User: What is the target, and where does the nanobody sit on it? These are the starting sequences.

Target: MKREVVRVEPISTWLERWKAPASVVTCAGNMVFVSGLPPFDPATGEIAAGASIERQSELVMEQLKLCLVTAGASLDSVMKCNVFCTSAKHFATFNAVYARYFPKDPPTRIFVCIPEWTGPFDVEIDCIAMV

Nanobody: QVQLQESGGGLVQPGGSLRLSCAASGLIDSILSMSWYRQAPGKERELVATTAWNIDATQYADSVKGRFTISRDNAKNTVSLQMNSLKPEDTAVYYCNLRARVSGQAQAYWGQGTQVTVSS

Model: The target is TdcF, a bacterial reactive intermediate deaminase. The modelled site centres on its helix running through Glu62 to Ala71 and the following loop, Gly72 to Ser74. Alongside lie an N-terminal stretch, including Glu4, Val6 and Glu9, and the C-terminal Val131. Both chains are numbered sequentially, without an antibody numbering scheme. All structures and outcomes here are computed predictions, not laboratory measurements.

User: What does Thr50Phe do in the nanobody's CDR2?

Model: It ranks far lower than the starting design. Thr50 rests against target Val69, whereas the phenylalanine variant has no reliably predicted binding position. The ring is probably too large for the space beside the helix.

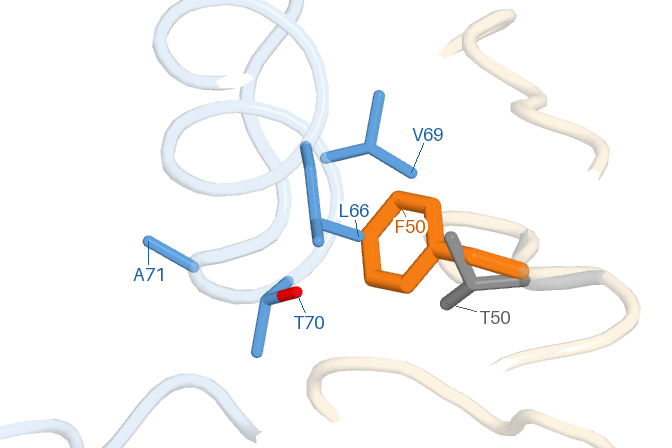
Thr50Phe overlaid on the earlier pose near target Leu66, Val69 and Thr70, with the old side chain gray, the new one orange and target residues blue. These views use one predicted model apiece and draw its polar contacts as dashes; only those that persist from model to model count as bonds in the text.

User: What about Leu32Ile/Ala52Leu, in CDR1 and CDR2?

Model: Predicted binding is much weaker. Originally, Leu32 skims target Val69 through Gly72, and Ala52 sits against that glycine. The variant cannot be placed with confidence. Glycine allows a close approach that leucine at 52 might obstruct, but either substitution could be responsible.

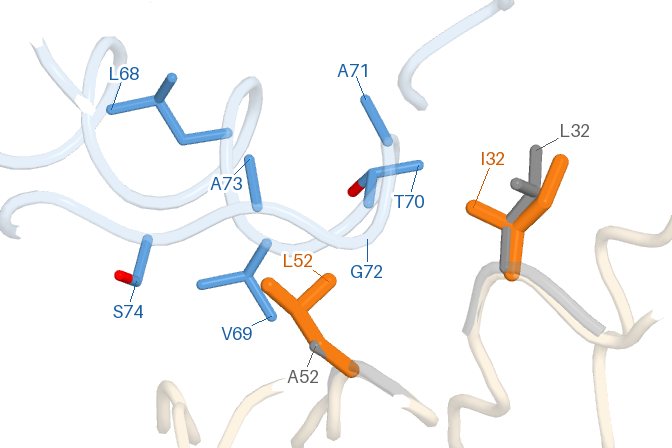
Leu32Ile/Ala52Leu overlaid on the earlier pose, beside target Leu68 through Ser74.

User: How does Arg101Gly in CDR3 fare?

Model: It is predicted to be strongly deleterious. Arg101 lies against target Glu4 and forms a salt bridge with it; with glycine, no convincing complex emerges. Losing the charge pair and loosening the loop may both contribute.

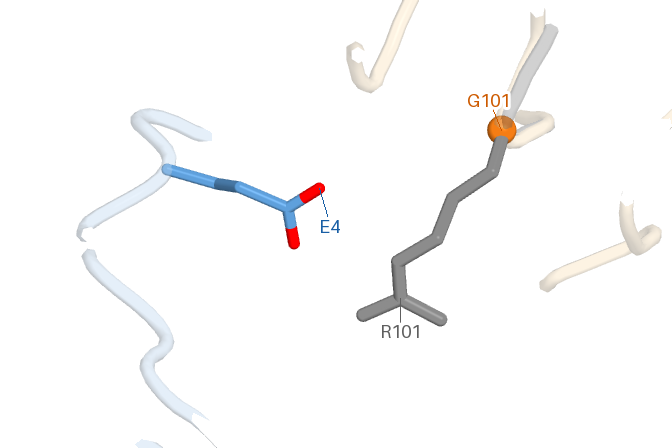
Arg101Gly overlaid on the earlier pose, with target Glu4.

User: And Gln105Glu, in the same loop?

Model: This variant ranks far lower, so the starting design remains the current lead. Gln105 only grazes target Glu4, yet glutamate leaves the binding position uncertain. The two side chains are similar in size, which points to repulsion between the new negative charge and Glu4.

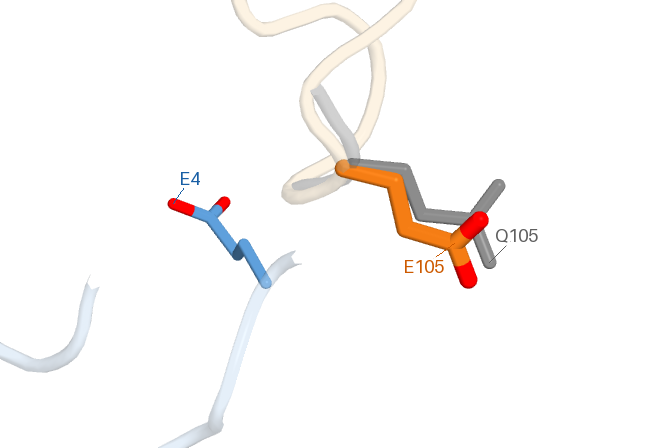
Gln105Glu overlaid on the earlier pose, with target Glu4.

User: What happens with Ile55Lys/Gln59Met in CDR2?

Model: It is predicted to bind much more tightly and becomes the current lead. Ile55 contacts target Ala73 and Ser74; lysine keeps Ala73 and reaches Val131, where the chain's terminal carboxylate might favor a positive charge. Met59 gives up glutamine's hydrogen bonds to target Glu62 but lies against Glu62, Lys65 and Leu66. Its flexible, nonpolar chain may suit their hydrocarbon portions. This pair alone cannot show how the credit divides.

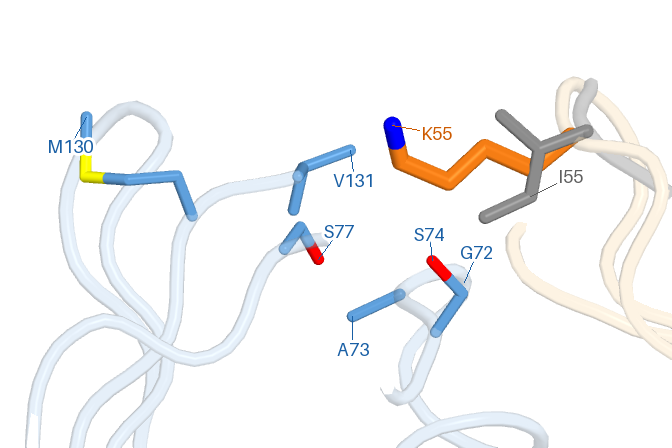
Ile55Lys with target Ala73, Ser74 and Val131.

User: What does Leu32Phe/Lys55Ser do to that design?

Model: Predicted binding becomes much weaker. In the current lead, Leu32 lightly brushes target Val6 and the helix end, while Lys55 meets target Ala73 and Val131. The variant has no dependable placement. Phenylalanine may crowd the helix, or serine may be too short to replace lysine's contacts.

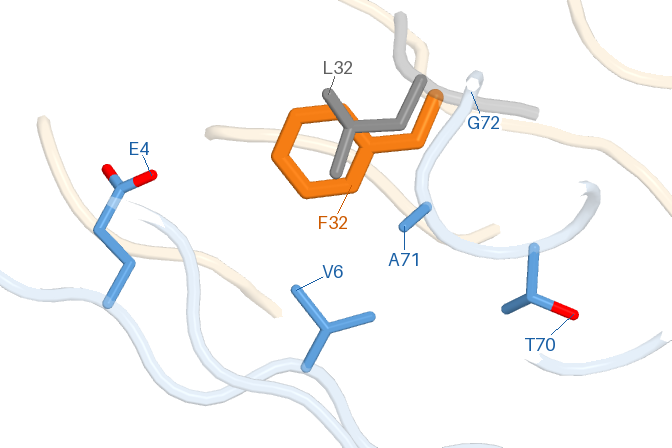
Leu32Phe with target Val6, Thr70, Ala71 and Gly72.

User: And Ser33Leu/Ala52His, in CDR1 and CDR2?

Model: It ranks far below the current lead. Ser33 hydrogen-bonds to the backbone of target Thr70, and Ala52 lies against target Gly72. With both enlarged, the model cannot settle on a complex. Leucine's side chain cannot make that hydrogen bond, and either replacement could be too bulky.

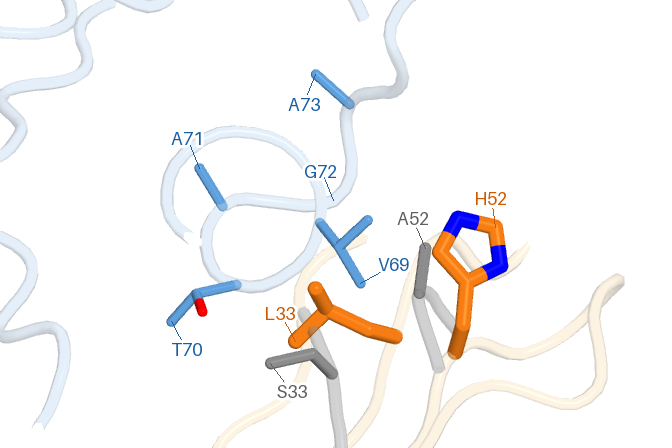
Ser33Leu/Ala52His with target Val69 through Ala73.

User: What about Leu32Ile alone?

Model: It ranks higher and is carried forward. Leucine's glancing contacts give way to packing against target Ala71, perhaps because isoleucine branches closer to the backbone. Elsewhere, binder Asp62 and Lys65 gain salt bridges to target Arg55 and Glu62, respectively. Binder Arg99 gains contact with target Val6 but loses its Thr70 packing and its hydrogen bond to the Arg7 backbone, while binder Arg101 keeps only its salt bridge to Glu4. The result suggests that Ala52Leu harmed the earlier pair, although the background differs.

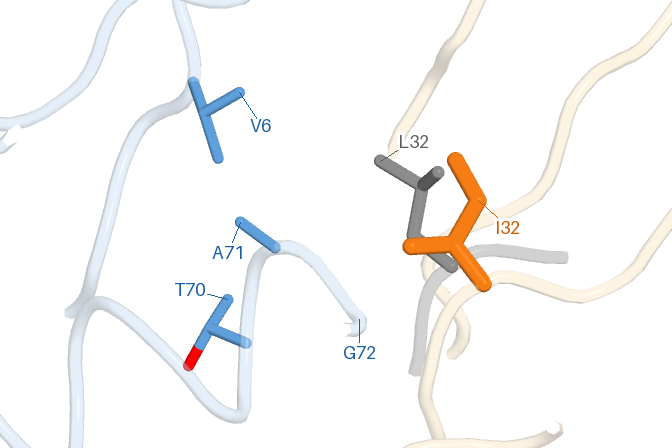
Leu32Ile with target Val6, Thr70, Ala71 and Gly72.

User: How does Ile32Met/Met59Ile compare?

Model: It is predicted to be neutral, and the current lead stays. Met32 keeps target Ala71 and adds Val6. Ile59 holds target Lys65 and Leu66 while trading Glu62 for Val69, and some contacts shift elsewhere. Both positions may accept several aliphatic shapes, though opposing effects could also cancel.

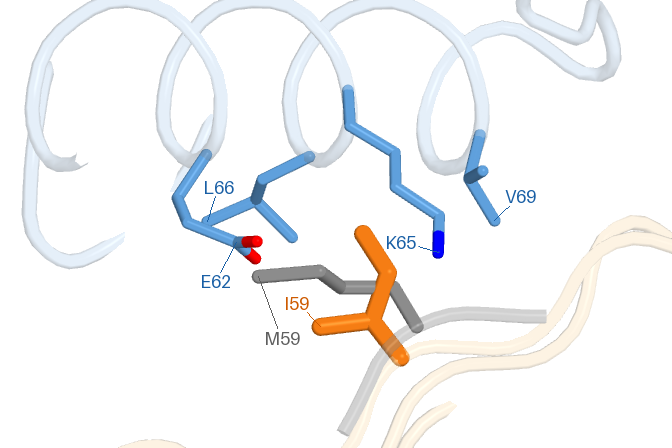
Met59Ile with target Glu62, Lys65, Leu66 and Val69.

User: What is the effect of Ser33Tyr?

Model: The variant is predicted to bind far more weakly. Serine fits against target Thr70 and bonds to its backbone, while tyrosine yields no trustworthy arrangement. Tyrosine also has a hydroxyl, but its ring probably holds that group too far out and crowds the helix.

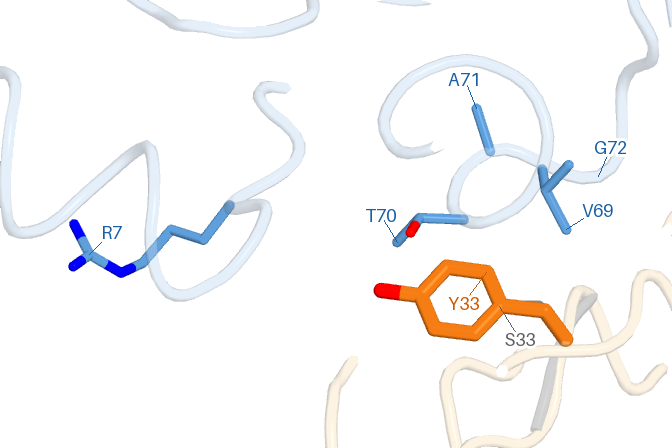
Ser33Tyr overlaid on the earlier pose, near target Arg7 and Val69 through Gly72.

User: And Ser33Leu/Arg101Gly?

Model: This pair is predicted to be strongly deleterious. It removes the side chains that hydrogen-bond to target Thr70 and pair with target Glu4, and the nanobody's placement becomes uncertain. Since Arg101Gly is already damaging alone in the starting design, this says little about leucine itself.

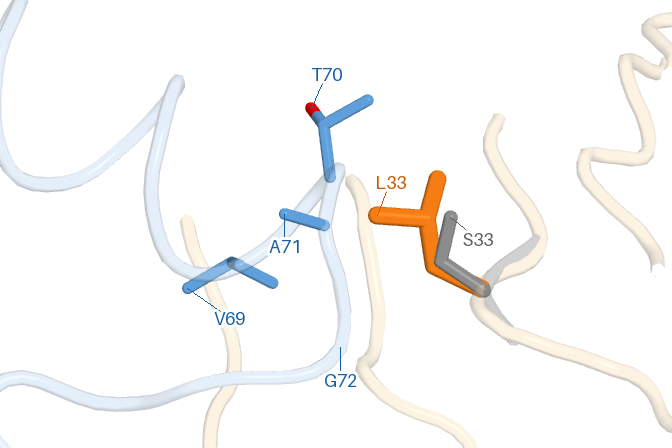
Ser33Leu overlaid on the earlier pose, beside target Val69 through Gly72.

User: What does Gly104Thr do in CDR3?

Model: Predicted binding is about the same, and the substitution is not kept. Either residue makes only marginal contact with target Glu4, so the added side chain seems to have little to grip or disturb.

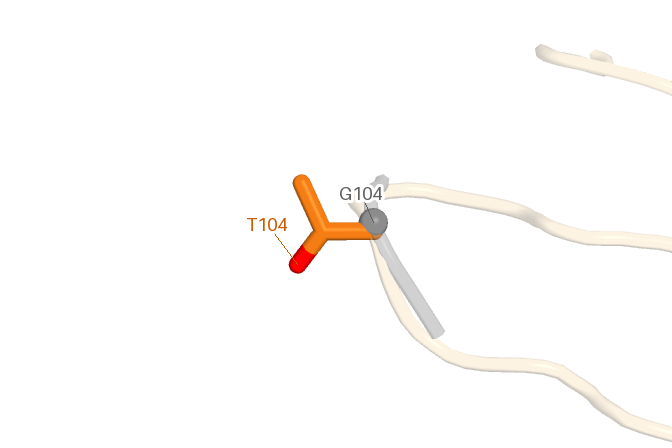
Gly104Thr, with no target residue close enough to be drawn.

User: What happens with the reversion Met59Gln?

Model: It ranks lower, so methionine stays. Glutamine restores the hydrogen bonds to target Glu62, including the one to its backbone, and still contacts Lys65 and Leu66. This isolates a predicted benefit from Met59. Extra hydrogen bonds need not help: a polar group must shed water to form them, and nonpolar packing may be the better bargain here.

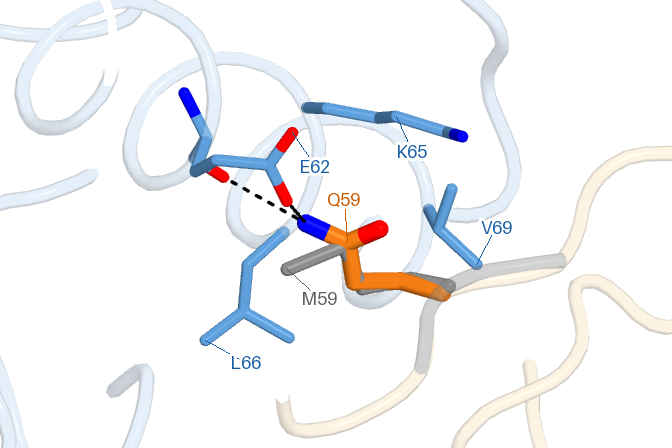
Met59Gln with target Glu62, Lys65, Leu66 and Val69.

User: How about Lys55Asn/Ala57Leu in CDR2?

Model: Predicted binding is much weaker. Asn55 exchanges lysine's packing against target Ala73 and Val131 for backbone hydrogen bonds to Gly72 and Ala73 and contact with Ser74. Where Ala57 meets only target Ser74, leucine also reaches Lys65, Leu68, Val69 and Leu75. These additions do not explain the drop. Binder Ala52 does lose its contact with target Gly72, hinting that the loop is displaced, but neither substitution can be singled out.

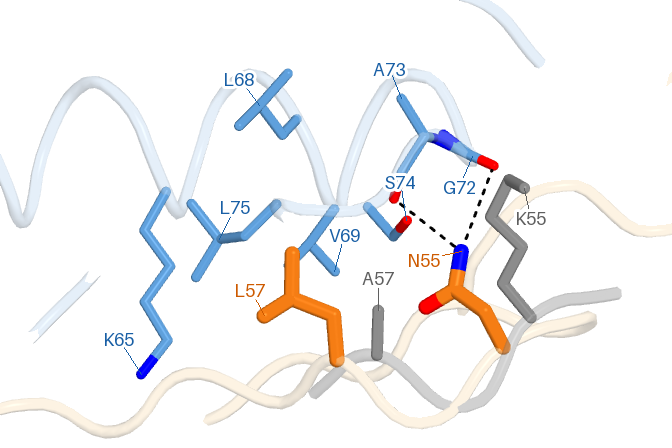
Lys55Asn/Ala57Leu with target Lys65, Val69, Gly72, Ala73 and Ser74.

User: What about Arg99Asn in CDR3?

Model: It is predicted to be beneficial and joins the current lead. Arg99 leans on target Val6, whereas asparagine only brushes Val6, Arg7 and Thr70. Meanwhile, binder Arg101 and Ala106 gain packing against target Glu4, and binder Trp110 against target Glu9, although the salt bridges from binder Asp62 and Lys65 disappear. The shorter side chain may let CDR3 settle closer to the target's N-terminal stretch.

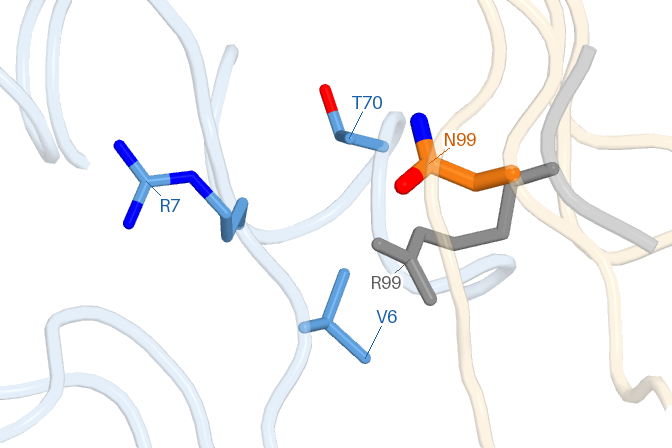
Arg99Asn with target Val6, Arg7 and Thr70.

User: How does Ala52Tyr/Lys55Glu fare?

Model: It ranks far lower. Ala52 and Lys55 normally cover target Gly72, Ala73 and Val131, and their replacements give no credible docking position. Tyrosine may be too large for the loop, and glutamate may be repelled by the target's C terminus, but the effects are not separated.

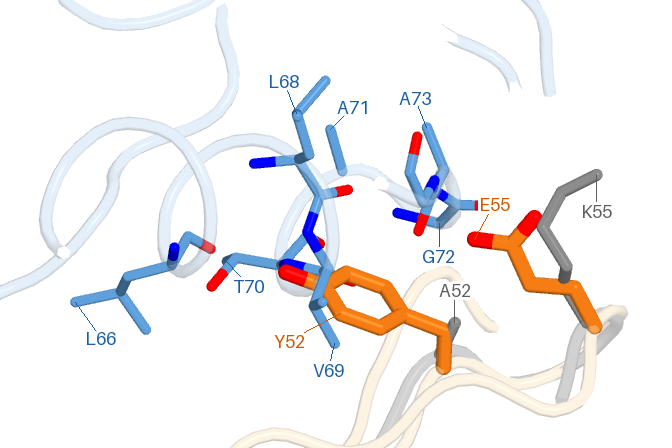
Ala52Tyr/Lys55Glu overlaid on the earlier pose, near target Val69, Gly72, Ala73 and Ser74.

User: And Thr58Val in CDR2?

Model: It ranks about level with the current lead, which is retained. Both residues scarcely reach target Lys65 and Val69. Valine keeps threonine's branched shape, and the hydroxyl appears to matter little here.

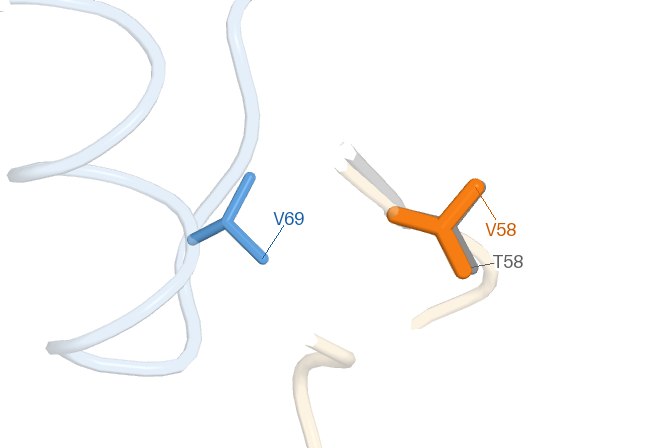
Thr58Val with target Val69.

User: Which design is best overall?

Model: The one carrying Leu32Ile/Ile55Lys/Gln59Met/Arg99Asn. It is predicted to bind much more tightly than the starting design, with a confidently modelled interface.

Its sequence is: QVQLQESGGGLVQPGGSLRLSCAASGLIDSIISMSWYRQAPGKERELVATTAWNKDATMYADSVKGRFTISRDNAKNTVSLQMNSLKPEDTAVYYCNLNARVSGQAQAYWGQGTQVTVSS

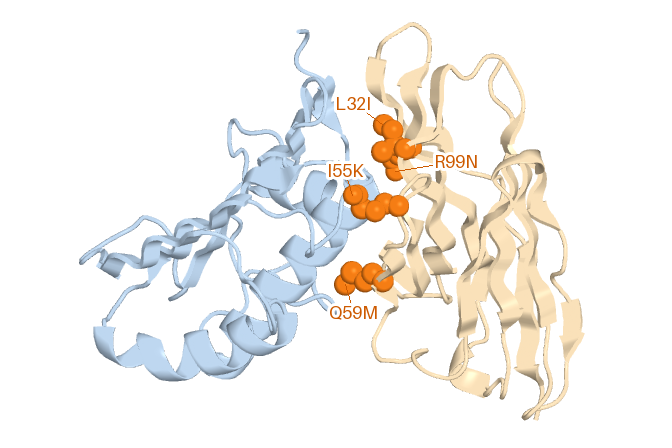
The whole final complex, with the target pale blue, the binder pale orange and side chains that differ from the start as orange spheres.

User: What does this target want from a binder?

Model: The predictions favor small residues where the target helix runs into its loop: binder Ser33 bonding to the backbone of target Thr70, Thr50 against Val69, Ala52 against Gly72 and Ala57 against Ser74. Around them, they favor aliphatic packing, with binder Ile32 on target Ala71 and Met59 across Glu62, Lys65 and Leu66. Binder Lys55 reaches target Val131, though its contribution is never isolated. From the framework, Leu47 meets target Leu66, while Tyr37 and Trp110 meet target Glu9.

In CDR3, the predictions favor positively charged Arg101 facing target Glu4, and asparagine over arginine at 99. Peripheral binder positions 58 and 104 tolerate the substitutions tried.

The changes to avoid in the binder are aromatic rings at 33 or 50, glycine at 101 and a negative charge at 105. Larger residues at 52 and 57 also look unfavorable, although that evidence comes only from paired substitutions.